Substitutions in a nanobody designed against an archaeal DUF2203 domain-containing protein

The target is a DUF2203 domain-containing protein from Archaea.

Target sequence: MTRVYFSVQEANDLIKKIKPQVDKLFELNEQLHLLDNTKIEFDDDSTKSFLLEVELNKNFHEKNVELYTLLGDLIEQGCIVRDLDKMEINFYSKHDKKEILLCWKPSEEQILYWHYLGEDPEKKKSVKQLREEKIDALKKLV

Starting nanobody, numbered sequentially along the chain: QVQLQESGGGLVQAGGSLRLSCAASGNISIPLEMGWYRQAPGKEREFVAAINVFLNADYADSVKGRFTISRDNAKNTVYLQMNSLKPEDTAVYYCASGFGDYWGQGTQVTVSS

This is the structural model for those sequences.
Amino acid sequence: MTRVYFSVQEANDLIKKIKPQVDKLFELNEQLHLLDNTKIEFDDDSTKSFLLEVELNKNFHEKNVELYTLLGDLIEQGCIVRDLDKMEINFYSKHDKKEILLCWKPSEEQILYWHYLGEDPEKKKSVKQLREEKIDALKKLV
Amino acid sequence: QVQLQESGGGLVQAGGSLRLSCAASGNISIPLEMGWYRQAPGKEREFVAAINVFLNADYADSVKGRFTISRDNAKNTVYLQMNSLKPEDTAVYYCASGFGDYWGQGTQVTVSS
């Protein structure tokens, strides 16, 4: 399967389009954590208590289906979701013939950082240094 | 918090095979991506293979056709089947999740000629 590589500009164009989907993805994840961490103790044997428990389980599974459907759609568009709890989206790109990850958090309006594939994510670098080398590489493709 | 435990490394002759395992534990969430990286002495750590929850796999060009990554979501375990091993595959192999957010301690793979 061929990887899809993005320039910084291509990734910036895409995140404007997908931001509502990404916001929904992380919202669903938060809702699932809330449901999972909520332990409701039913101390009565009523049918009402049983039916409420069934309804909560139904809601939990419906949200999981929605979350993984949305995750699948984002992955098909070239998004990398590192960890649902990190609220970060990445994109494959290239720098100096090596594979890199462009890093975007939904709270940011554009791609600000990158790092080499397999490198410590704490070693993020600014995308400003990529601009001139990307322009040179793109001129060669045309 | 995610803890990663590798196993299956060892010494093998060129042309042989090994199967690495990495079990994830800790948080109840299934890791969305798990993968393998390797580091030979004096070299930078490099990507080997990764697999997501939908079982889409990706490989470094140097291992395509020889290595196969798989995962068992029920066990939160990822496997790396390494066939047709070469001396240049000698390295410490690290399991990783989240594209390097979490790392195992590594397992040595040594391929003798």
């Amino acid at each position: 399967m061929t990887r899809v590589y993005f320039s910084v500009q291509e990734a910036n164009d895409l995140i404007k389009k997908i931001k509502p989907q990404v916001d929904k993805l992380f919202e669903l994840n938060e809702q699932l954590h809330l449901l999972d961490n909520t332990k409701i103790e039913f101390d009565d044997d009523s049918t009402k208590s049983f039916l409420l428990e069934v309804e909560l389980n139904k809601n939990f599974h419906e949200k999981n289906v929605e979350l993984y459907t949305l995750l699948g759609d984002l992955i098909e568009q070239g998004c990398i979701v590192r960890d649902l709890d990190k609220m970060e989206i990445n994109f494959y790109s290239k720098h100096d013939k090596k594979e890199i990850l462009l890093c975007w958090k939904p709270s940011e309006e554009q791609i600000l950082y990158w790092h080499y594939l397999g490198e410590d994510p704490e070693k993020k670098k600014s995308v400003k240094q990529l601009r001139e080398e990307k322009i040179d590489a793109l001129k060669k493709l045309v | 918090q995610v803890q990663l435990q590798e196993s299956g490394g060892g010494l093998v002759q060129a042309g042989g095979s090994l199967r690495l395992s990495c079990a994830a534990s800790g948080n109840i969430s299934i890791p969305l991506e798990m993968g393998w990286y390797r580091q030979a002495p004096g070299k930078e750590r490099e990507f080997v293979a990764a697999i997501n929850v939908f079982l889409n796999a990706d490989y470094a060009d140097s291992v395509k056709g020889r290595f196969t990554i798989s995962r068992d979501n029920a066990k939160n375990t990822v496997y790396l089947q390494m066939n047709s091993l070469k001396p240049e595959d000698t390295a410490v192999y690290y399991c990783a999740s989240g594209f390097g957010d979490y790392w195992g301690q590594g397992t040595q793979v040594t391929v003798s000629s």

All structures and effects on binding described here come from computational prediction, not from measurement.

Mutant 1, F99W+G100S in CDR3, is predicted to weaken binding greatly. In the starting sequence, F99 lies against target I80, R82, L101 and L117, while G100 only grazes target P121. The mutant cannot be placed reliably on the target. Tryptophan may be too bulky, or serine may restrict a loop that needs glycine's flexibility.

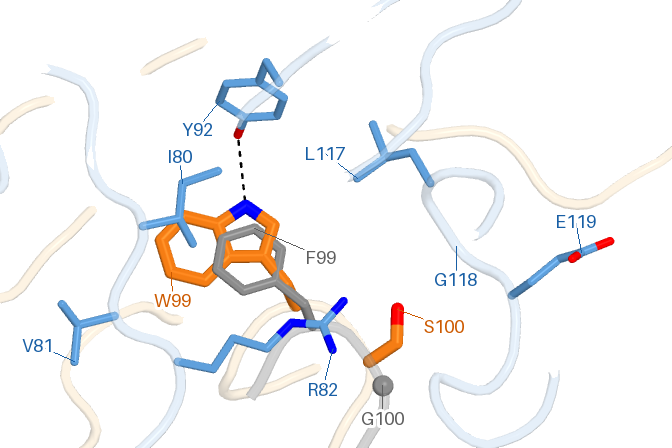
F99W+G100S near target I80, R82, Y92 and L117, with old side chains in gray, new ones in orange and target residues in blue. Throughout, dashed lines are the polar contacts of just the one model drawn; only those that persist from model to model count as bonds in the text.

Mutant 2, F54I+F99E, scores far below the starting sequence. F54 in CDR2 normally covers Y68, L71, G72 and I75 on a target helix. No dependable complex is modelled, but the loss of aromatic surface at 54 and the charge introduced among the largely nonpolar neighbors of 99 are both plausible causes.

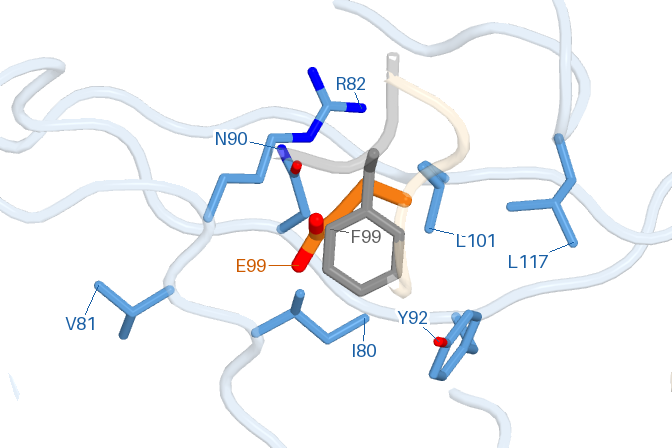
F99E with target I80, R82, Y92, L101 and L117.

In mutant 3, D58G+F99M+G100R, computed binding drops sharply. Glycine cannot make the salt bridge that D58 in CDR2 forms with target R3, methionine replaces the ring at 99, and arginine adds bulk and charge at 100. The binding mode becomes uncertain, and this mutant alone cannot show which substitution is responsible.

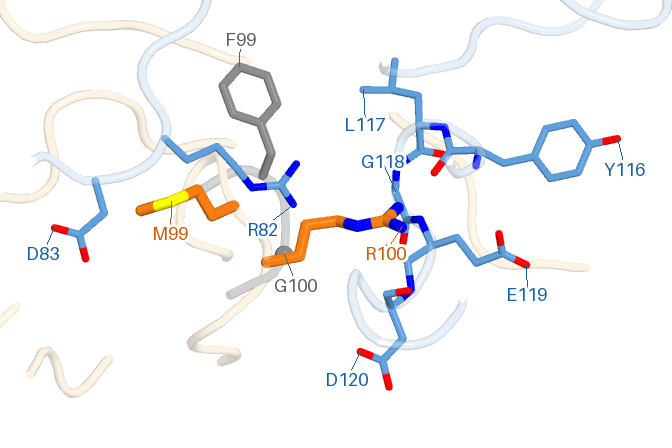
F99M+G100R laid onto the starting design's pose, near target R82, D83, L117 and E119.

Mutant 4, F54Y, leaves predicted binding essentially unchanged. Tyrosine still rests on target L71, G72 and I75, and exchanges packing against Y68 for hydrogen bonds to the backbone of Y68 and G72. The helix appears to accept either ring, with no net reward for the hydroxyl, and F54 is retained.

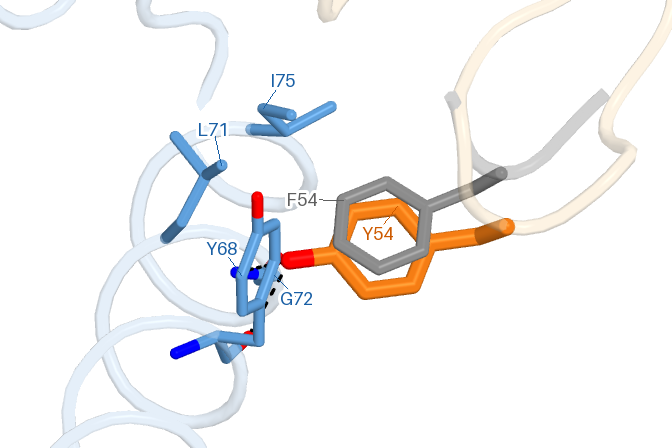
F54Y with target Y68, L71, G72 and I75.

With F99M alone, mutant 5 shows much stronger predicted binding. Methionine keeps the packing against target I80, R82 and L101, reaches Y92 in place of L117, and adds a backbone hydrogen bond to R82. In the nanobody framework, E44 gains a salt bridge to target K98 and F47 meets target R3. A flexible nonpolar chain may fit these target strands better than a rigid ring, letting the whole nanobody settle. The loss in mutant 3 therefore probably arose from D58G, G100R or both. Mutant 5 becomes the parent sequence.

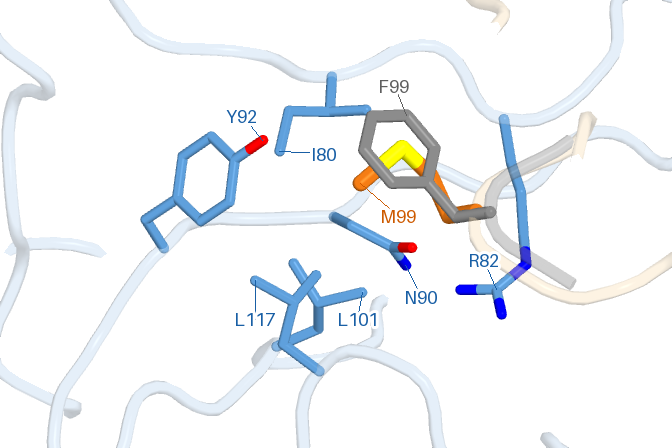
F99M with target I80, R82, Y92, L101 and L117.

Mutant 6 carries G98N in CDR3, which is expected to hurt binding. Asparagine preserves glycine's backbone hydrogen bond to target R82 and adds packing against that residue. However, nanobody Y37 loses contact with target G118, and nanobody D101 and Y102 lose contact with target K86. In this background the added side chain may displace its surroundings, and it is not adopted.

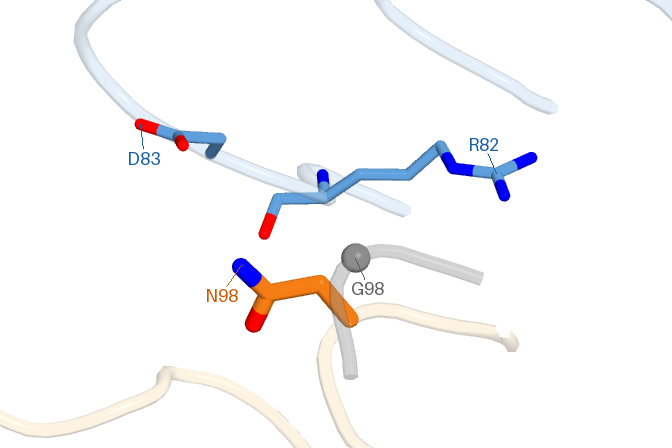
G98N with target R82 and D83.

Computed binding goes up in mutant 7, N56Q+A57P+D101S. The CDR2 contacts hardly change: residue 56 still lies against target M1, and residue 57 only brushes it. In CDR3, D101 had a salt bridge to target R82 and packed against K86, whereas serine makes a hydrogen bond to R82. Nanobody S29 also gains a hydrogen bond to target D85. Removing a negative charge that began close to target D83 may help, as may stiffening CDR2 with proline, but neither effect is isolated. All three substitutions enter the parent sequence.

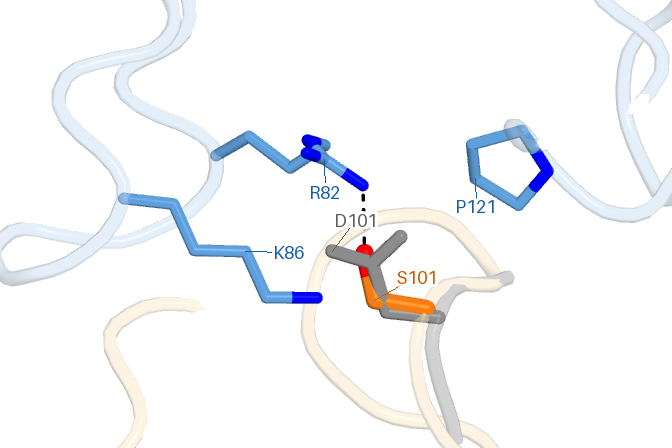
D101S with target R82, K86 and P121.

Mutant 8, F54S+Y102N, scores far below the parent sequence. Serine is too small to cover the target helix from Y68 to I75 as F54 does, while Y102 in CDR3 had only marginal contact with target D83 and K86. The lost ring at 54 is thus the likelier cause, although the mutant yields no trustworthy complex in which to check this.

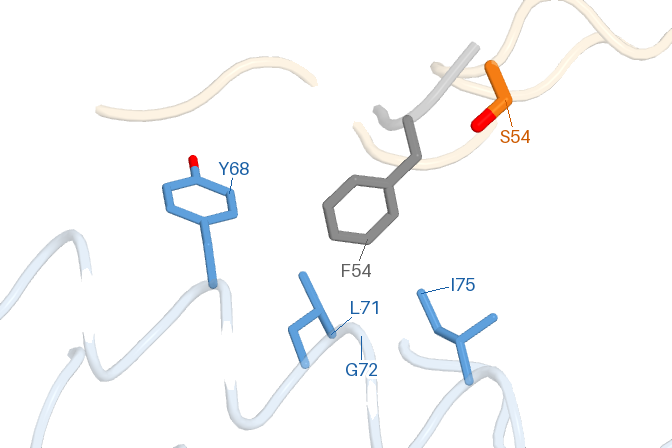
F54S with target Y68, L71, G72 and I75.

For mutant 9, D58L, predicted binding is much weaker. Leucine still touches target R3 but cannot replace aspartate's salt bridge, and the hydrogen bond from nanobody S29 to target D85 also disappears. Because this substitution stands alone, it suggests that position 58 needs the negative charge and that packing against the arginine is not enough. D58 stays.

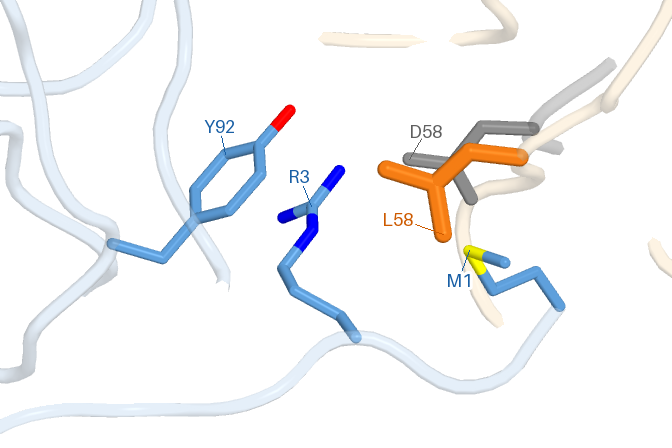
D58L with target M1, R3 and Y92.

Mutant 10, I28R+G98N, is predicted to strengthen binding. I28 in CDR1 made only glancing contact with target D83 and D85. Arginine forms salt bridges with target E30 and D85, hydrogen bonds to H33, and lies against H33 and D85, as suits a long cationic side chain at an acidic patch. N98 hydrogen bonds to target D83 and the backbone of R82, which G98 scarcely reached in this parent sequence, while nanobody S101 loses its bond to R82.

Since G98N was unfavorable in mutant 6, it is tempting to credit arginine. However, the background has changed, including the removal of nearby D101, so asparagine may now contribute too. Both substitutions join the parent sequence.

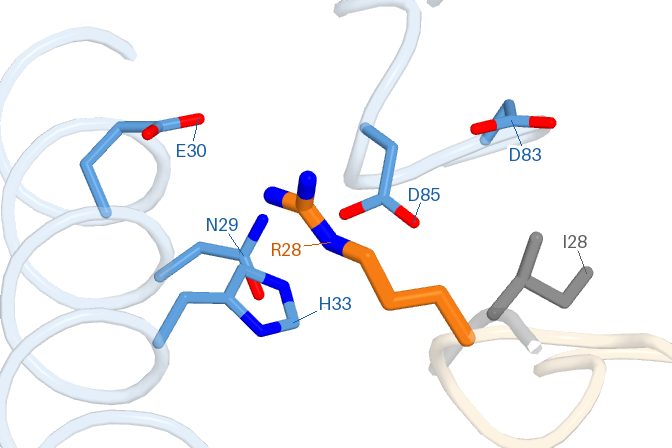
I28R with target E30, H33, D83 and D85.

Mutant 11, R28N+P31I+Q56N, scores about level with the parent sequence. N28 gives up arginine's salt bridges and hydrogen bond, remaining only at the fringe of target H33 and D85. Residue 31 in CDR1 has no persistent target contact before or after, and residue 56 loses its faint contact with target M1 and I75. These contacts do not explain the unchanged outcome: either R28 matters less than it appears to, or the other substitutions compensate. The parent sequence is kept.

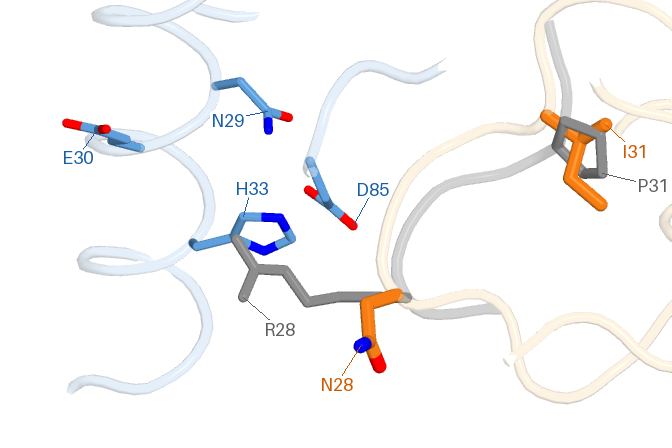
R28N+P31I near target N29, E30, H33 and D85.

Computed binding falls steeply in mutant 12, R28K+N98Y+Y102N. Lysine keeps the salt bridge to target D85 but not the contacts with E30 and H33. Y98 has a backbone hydrogen bond to target R82 and packs against R82 and D83, but lacks asparagine's bond to D83. N102 loses the hydrogen bond that Y102 made to target K86. Nanobody M99 also leaves R82, while S101 comes to rest on target P121. Given that mutant 11 tolerated the loss of R28, a disturbed CDR3 is the more probable explanation, though positions 98 and 102 cannot be separated.

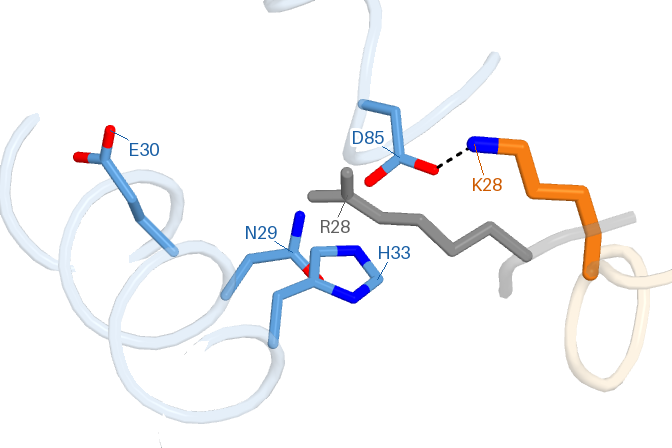
R28K with target E30, H33 and D85.

Mutant 13, L32F+P57F, is expected to hurt binding severely. L32 in CDR1 sits among target L71, V81 and L84; phenylalanine retains L71 and L84 but loses V81, and nanobody V53 comes away from target Y68. A new backbone hydrogen bond between F57 and target M1, and the restored bond from nanobody S101 to target R82, do not make up the difference. The ring may fit this hydrophobic site poorly, although replacing the proline could also matter.

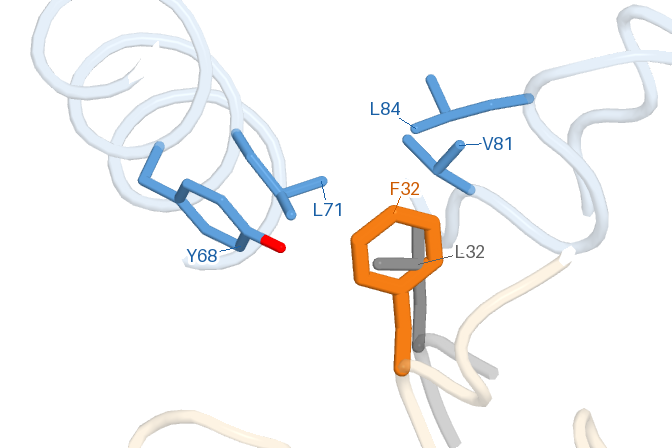
L32F with target Y68, L71, V81 and L84.

Predicted binding is weaker for mutant 14, I30S+F54I+M99Q. Residue 30 in CDR1 loses a slight contact with target Y68. I54 reaches only target I75, leaving Y68, L71 and G72 uncovered, and Q99 keeps target I80 and L101 but loses R82. Reduced nonpolar packing at 54 and 99 probably accounts for the decline, in unknown proportions, and none of these substitutions is kept.

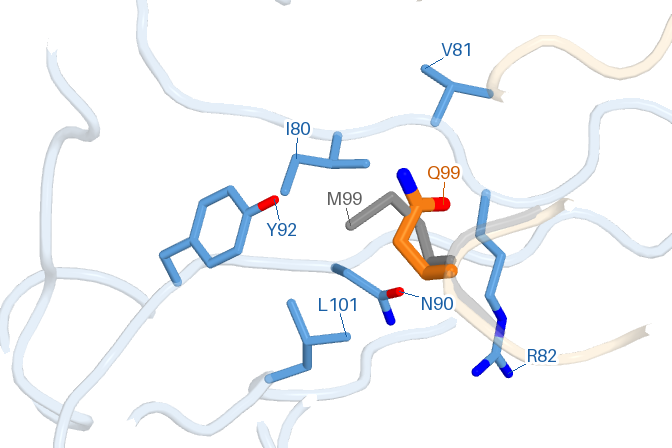
M99Q with target I80, R82, Y92 and L101.

Mutant 15, L32M, makes no appreciable difference to computed binding. Methionine preserves the packing against target L71, V81 and L84 and extends to R82, while nanobody P57 gains a backbone hydrogen bond with target M1. In exchange, the nanobody loses the R28 hydrogen bond to target H33, the E44 salt bridge to target K98 and the F47 contact with target R3. The site seems to accept either aliphatic side chain, and L32 remains.

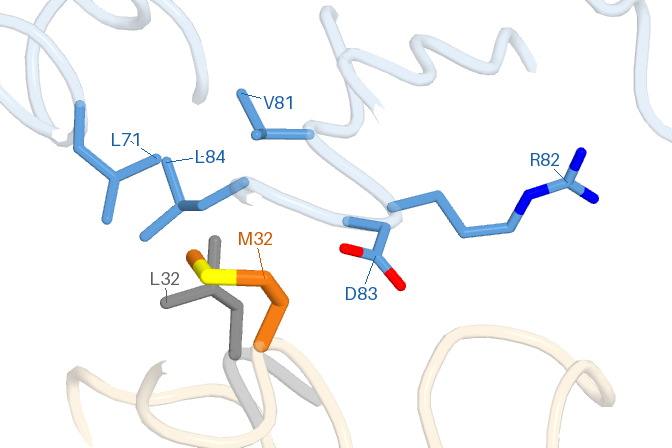
L32M with target L71, V81, R82 and L84.

The best design overall is mutant 10, which carries I28R+N56Q+A57P+G98N+F99M+D101S relative to the start. Its interface is modelled with confidence, and its predicted binding is far stronger than that of the starting nanobody.

Final sequence: QVQLQESGGGLVQAGGSLRLSCAASGNRSIPLEMGWYRQAPGKEREFVAAINVFLQPDYADSVKGRFTISRDNAKNTVYLQMNSLKPEDTAVYYCASNMGSYWGQGTQVTVSS

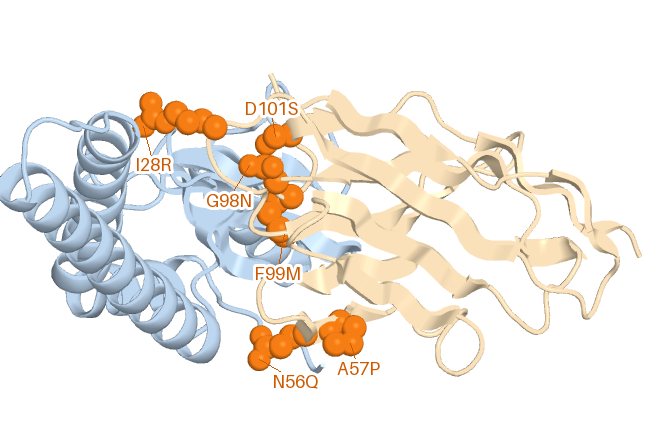
The final complex, with the target in pale blue, the nanobody in pale orange and side chains that differ from the start as orange spheres.

Against this target, the predictions favor a binder with well-fitted nonpolar side chains at positions 99, 54 and 32. Position 99 does best with flexible methionine against target I80, R82 and L101, the clearest single gain. Position 54 favors phenylalanine or tyrosine over the target helix from Y68 to I75, and position 32 takes leucine or methionine against target L71, V81 and L84.

Among polar contacts, the predictions most clearly favor aspartate at 58, paired with target R3. The best design also sets R28 against target E30 and D85, N98 against R82 and D83, and Y102 against K86, but their individual value is less certain: R28 can be replaced in one combination, and G98N alone is unfavorable in an earlier background. Framework residues Y37, E44, F47 and W103 complete the interface around target R3, K98, L117 and G118.

The predictions argue against losing the charge at 58. On the weaker evidence of combined substitutions, they also disfavor nonaromatic residues at 54, tryptophan or polar residues at 99, aromatic rings at 32 or 98, and replacement of G100 or Y102.